Interviewer: The site on ribosome-binding factor A from Thermodesulfobacteriota mixes charged and greasy side chains across helices, strands and loops. How does a nanobody cover the greasy parts without leaving polar groups buried and unpaired?

The target sequence is: MGIGYKRTVRVGDLILREISQMIIKGEIKDPRVSSVVLTGIKVTDDLSLARVYFTVMSDGIGKEEALIGLQSATGFIKRELWKRLGIKRIPDLRFEFDTVLEEGYRIDELIKGIKVE

The starting nanobody is: EVQLVESGGRLVRTGGSLRLSCAASGYDFSLFVIGWFRQAPGKEREVVAAILVIVGLTWYADSVKGRFTISRDNAKNTVYLQMNSLKPEDTAVYYCARLGWGGFGSKEESDYEYWGQGTQVTVSS

Designer: Each round tests that by making substitutions in the template, meaning the best nanobody so far. Every structure and outcome here is a computed prediction, with nothing measured. Numbering runs sequentially along each chain, without an antibody scheme.

Interviewer: What does Arg98Tyr, in CDR3, do?

Designer: It is predicted to be deleterious, so the template stays. Binder Arg98 forms a salt bridge with Asp13 on a target helix, and with tyrosine the nanobody cannot be placed reliably. Losing the positive partner for that carboxylate is the likely cause.

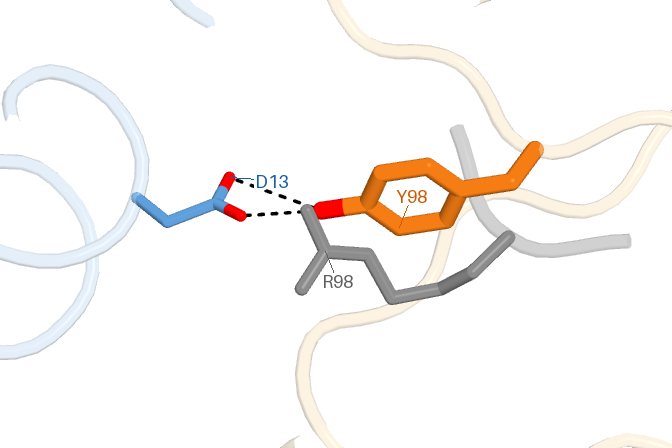
Arg98Tyr beside target Asp13, with the old side chain gray, the new one orange and target residues blue. These views use one predicted model apiece and draw its polar contacts as dashes; a bond that most other predictions lack is treated as absent in the text.

Interviewer: And Tyr27Glu, in CDR1?

Designer: It outperforms the start in silico and becomes the template. The tyrosine has no consistent partner, while the glutamate lies near target Asp13. Like charges should repel, so the contacts do not explain the gain.

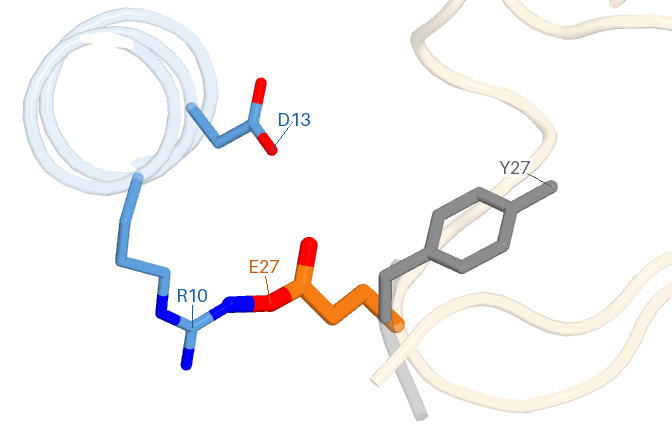
Tyr27Glu with target Arg10 and Asp13.

Interviewer: What about Leu31Gln/Gly102Leu/Gly103Arg, across CDR1 and CDR3?

Designer: The predicted effect is strongly negative, and no credible complex emerges. In the template, Leu31 rests against target Arg17 and Ser20, binder Gly102 makes a backbone-to-backbone hydrogen bond with target Ile41, and binder Gly103 skims target Thr39, Gly40, Tyr53 and Asp98. Bulk in place of glycine may keep the loop from reaching the strand, but no single substitution can be blamed.

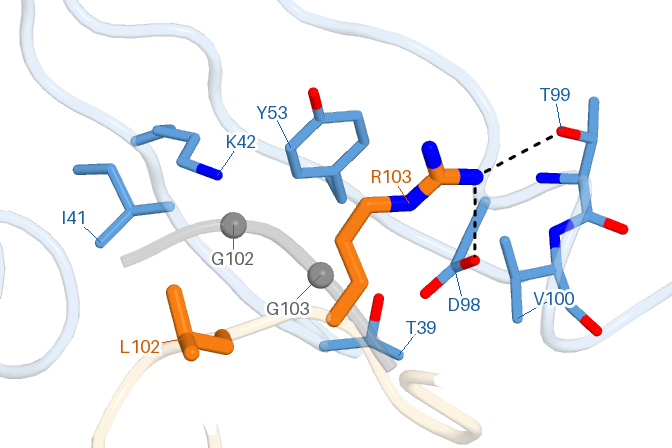
Gly102Leu/Gly103Arg with target residues including Thr39, Ile41, Tyr53 and Asp98.

Interviewer: How does Phe32His fare in CDR1?

Designer: It is predicted to be neutral and is not carried forward. Phenylalanine lies against target Asp13 and Leu16, which the smaller, more polar histidine only grazes. Meanwhile binder Phe104 gains contact with target Val100, which may compensate.

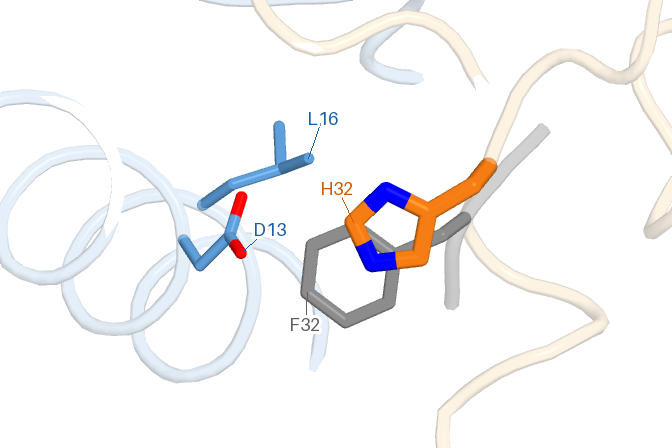
Phe32His with target Asp13 and Leu16.

Interviewer: What happens with Trp101Ile, in CDR3?

Designer: It underperforms in silico by a wide margin. The tryptophan spans target Tyr5 and Val9 on the helical side and Lys42 on a strand. Isoleucine yields no dependable binding arrangement, perhaps because a short, branched side chain cannot cover that gap as a ring does.

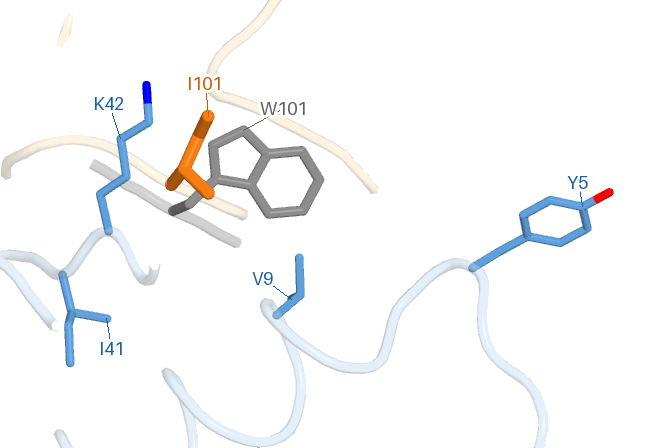
Trp101Ile with target Tyr5, Val9, Ile41 and Lys42.

Interviewer: And Trp101Tyr/Gly105Ser, in the same loop?

Designer: The pair is predicted to be beneficial and joins the template. Tyrosine keeps the contact with target Lys42 and hydrogen-bonds to the backbone of target Val43, though it gives up the packing on target Tyr5 and Val9. Where glycine only brushes target Asp98 and Val100, serine bonds to that aspartate through both backbone and hydroxyl. Binder Glu113 loses its hydrogen bond to target Tyr5. The new bonds plausibly outweigh the losses, but the credit cannot be divided.

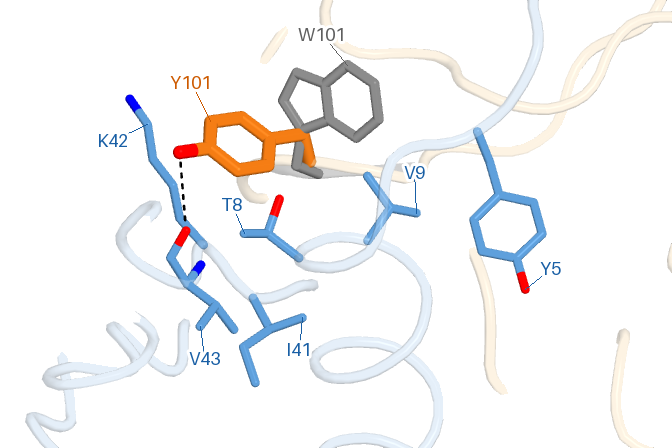
Trp101Tyr with target residues including Tyr5, Val9, Lys42 and Val43.

Interviewer: What comes of Leu57Tyr/Trp59Val/Phe104Lys, across CDR2 and CDR3?

Designer: It is predicted to be severely deleterious, leaving the docking uncertain. In the template, Leu57 meets target Tyr105 and Ile107, while binder Trp59 has no regular partner. Binder Phe104 covers target Thr39 and bonds through its backbone to target Asp98. Disturbing either hydrophobic contact could be costly, as could losing any support the tryptophan gives the nanobody itself.

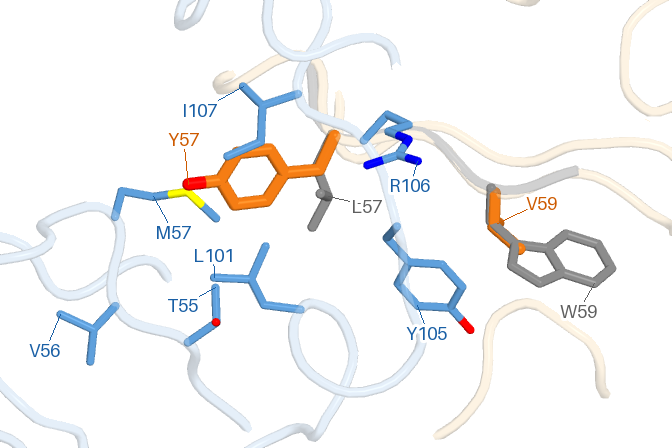
Leu57Tyr/Trp59Val laid onto the earlier design's pose, with target residues including Met57, Tyr105 and Ile107.

Interviewer: How about Gly56Met/Thr58Asp/Tyr114Val, in those same loops?

Designer: This set greatly underperforms in silico, with no trustworthy placement. Binder Gly56 makes no lasting contact, and binder Thr58 just reaches target Tyr105 and Arg106. Binder Tyr114 leans on target Tyr5 and hydrogen-bonds to target Asp13. Valine has neither ring nor hydroxyl, which may matter, though the CDR2 substitutions could also distort their loop.

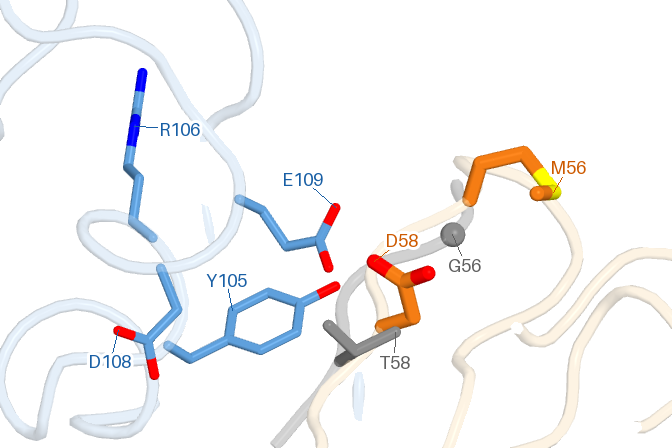
Gly56Met/Thr58Asp with target Tyr105, Arg106, Asp108 and Glu109.

Interviewer: What does Gly100Glu do in CDR3?

Designer: The predicted effect is negative. Glycine lightly touches target Val9 and Ile41, whereas glutamate brings its charge near target Asp13. Binder Tyr101 shifts from target Lys42 to target Val9, which binder Glu113 stops touching. Repulsion or crowding may be responsible, although the gain with binder Glu27 warns against assuming that any acid near this aspartate hurts.

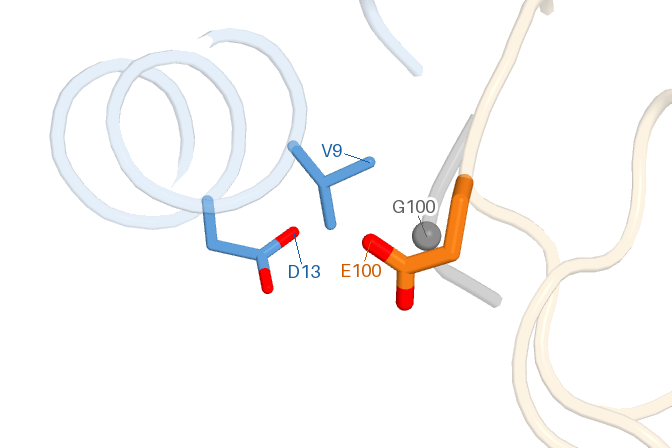
Gly100Glu with target Val9 and Asp13.

Interviewer: And Leu57Trp/Ser105Asp, pairing CDR2 with CDR3?

Designer: It is predicted to be strongly deleterious, and the model cannot settle on a complex. Tryptophan may be too large where leucine fits against target Tyr105 and Ile107. Aspartate replaces a hydroxyl bonded to target Asp98 with a charge likely to repel it. Either could account for the result.

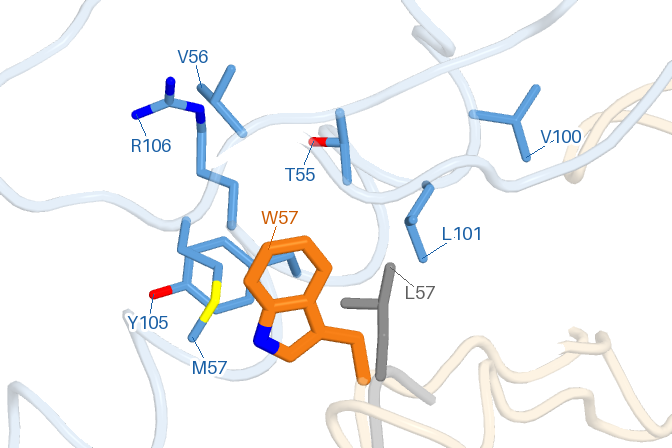
Leu57Trp with target residues including Met57, Val100, Leu101 and Tyr105.

Interviewer: What about Ile34Val/Val53Leu/Lys107Arg, one in each CDR?

Designer: The predicted effect is positive, and all three enter the template. Binder positions 34 and 53 have no persistent target contact before or after. Arginine brushes target Glu103 and Tyr105, where lysine has no stable partner, and binder Phe104 gains a backbone hydrogen bond to target Thr39. Subtle repositioning of the loops is plausible, but its source is unresolved.

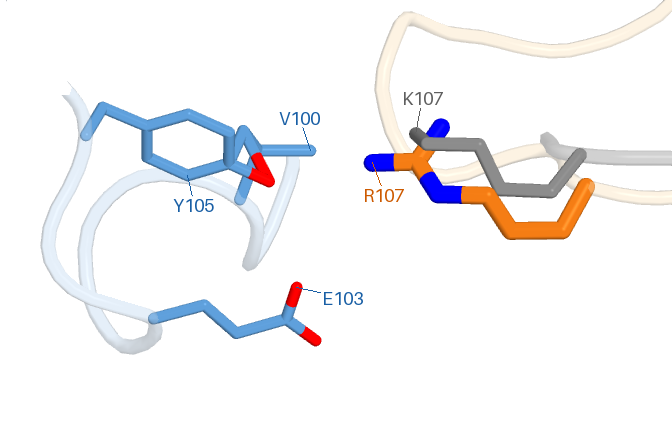
Lys107Arg with target Val100, Glu103 and Tyr105.

Interviewer: How does Glu113Ala, late in CDR3, compare?

Designer: It outperforms the template in silico and is kept. Both side chains sit against target Val9. By this round the glutamate no longer has its original salt bridge with target Lys6 or hydrogen bond to target Tyr5, so alanine may preserve the useful packing while shedding an unpaired charge.

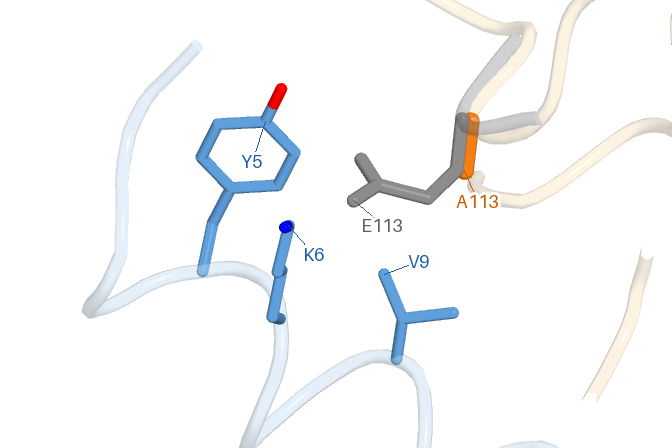
Glu113Ala with target Tyr5, Lys6 and Val9.

Interviewer: And Phe104Asn, in the middle of that loop?

Designer: The predicted effect is sharply negative. Phenylalanine lies on target Thr39 and Val100, while its backbone bonds to target Thr39 and Asp98. Asparagine gives no convincing complex despite offering the same backbone groups, which suggests that the ring's packing holds them in place.

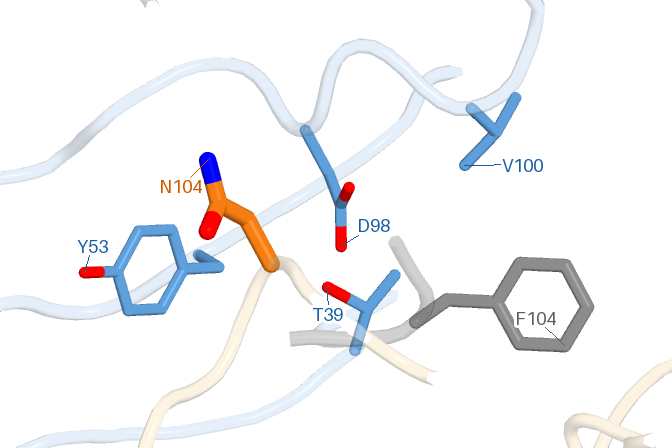
Phe104Asn laid onto the earlier design's pose, with target Thr39, Tyr53, Asp98 and Val100.

Interviewer: What does Leu31Ile change in CDR1?

Designer: It is predicted to be neutral, so leucine stays. Both isomers touch target Arg17 and Ser20, and isoleucine adds target Leu16. Binder Asp28 trades its packing and salt bridge with target Arg17 for a backbone hydrogen bond. Binder Phe32 also meets that arginine, and binder Tyr101 bonds to target Thr8. The gains and losses appear to cancel.

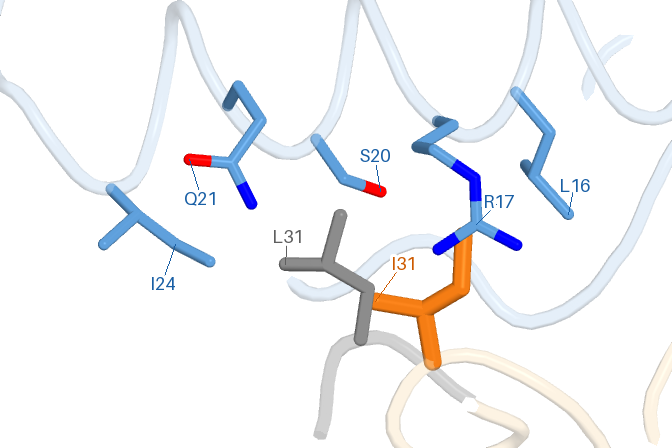
Leu31Ile with target residues including Leu16, Arg17 and Ser20.

Interviewer: How does Val33Ile/Leu57Ile/Gly103Arg fare, across the three CDRs?

Designer: It underperforms heavily in silico. Binder position 33 grazes target Thr39 either way, while binder position 57 moves from target Val100 to target Leu101 and Tyr105. Arginine presses on target Tyr53 and Asp98, which glycine only skims, and binder Tyr101 regains target Lys42. However, binder Asp28 loses its packing and salt bridge with target Arg17, and binder Phe32 leaves target Asp13. The new contacts may come at the price of tilting CDR1 off the helix, though no substitution is isolated.

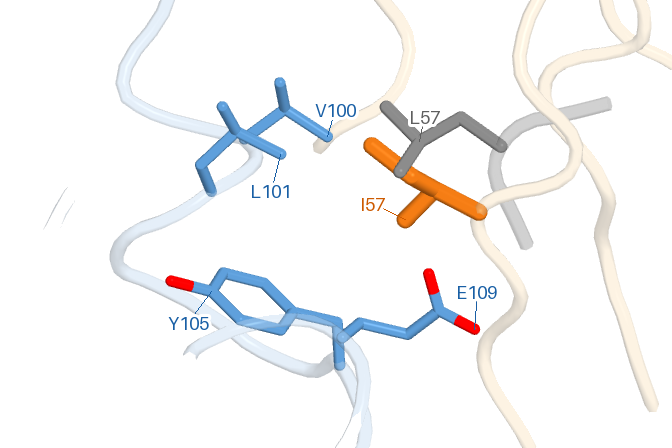
Leu57Ile with target Val100, Leu101, Tyr105 and Glu109.

Interviewer: What about Ser105Ile, in CDR3?

Designer: It is predicted to be deleterious, and serine stays. Isoleucine retains the backbone bond to target Asp98 and rests against target Asp98, Thr99 and Glu103. It cannot make the hydroxyl's bonds to target Asp98 and the backbone of target Val100, and binder Phe104 loses its bond to target Thr39. Greasy contact seems a poor exchange for hydrogen bonds on this polar patch.

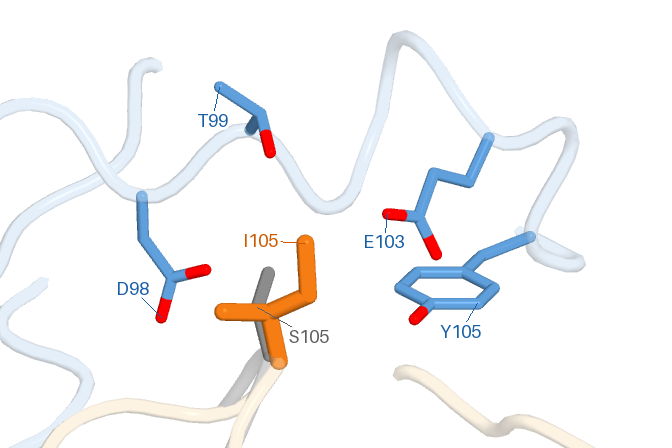
Ser105Ile, with the old binder laid onto the new pose, beside target Asp98, Thr99, Glu103 and Tyr105.

Interviewer: Which design is best overall?

Designer: The one carrying Tyr27Glu/Ile34Val/Val53Leu/Trp101Tyr/Gly105Ser/Lys107Arg/Glu113Ala. It far outperforms the start in silico, and its interface is predicted with confidence.

Its sequence is: EVQLVESGGRLVRTGGSLRLSCAASGEDFSLFVVGWFRQAPGKEREVVAAILLIVGLTWYADSVKGRFTISRDNAKNTVYLQMNSLKPEDTAVYYCARLGYGGFSSREESDYAYWGQGTQVTVSS

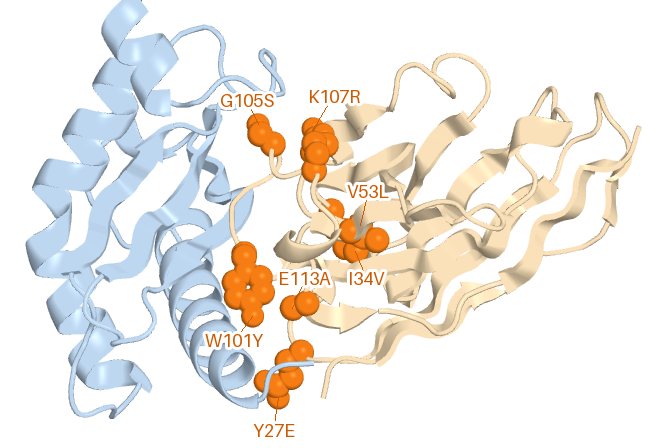
The whole final complex, with the target pale blue, the binder pale orange and side chains that differ from the start as orange spheres.

Interviewer: So what does this target want from a binder?

Designer: In CDR3, the predictions favor arginine at 98 to pair with target Asp13, and an aromatic ring at 101, where the final tyrosine lies on target Tyr5 and Val9 and bonds to the former's backbone. They favor phenylalanine at binder 104 over target Thr39 and Val100, serine's small hydroxyl at binder 105 for target Asp98, and alanine over glutamate at binder 113, which joins binder Tyr114 against target Val9. Binder Gly102 supplies the backbone bond to target Ile41.

In CDR1, Asp28 pairs with target Arg17, while binder Leu31 and Phe32 cover the helix and tolerate isoleucine and histidine respectively. CDR2 adds hydrophobic contact through its Leu52, Ile54, Val55 and Leu57, though the first three are never varied.

The predictions disfavor removing the binder's charge at 98 or its rings at 101 and 104, putting an acid at 100, or making 105 greasy. Replacing binder Leu57, Gly102, Gly103 or Tyr114 also looks risky, but that evidence comes only from combined substitutions.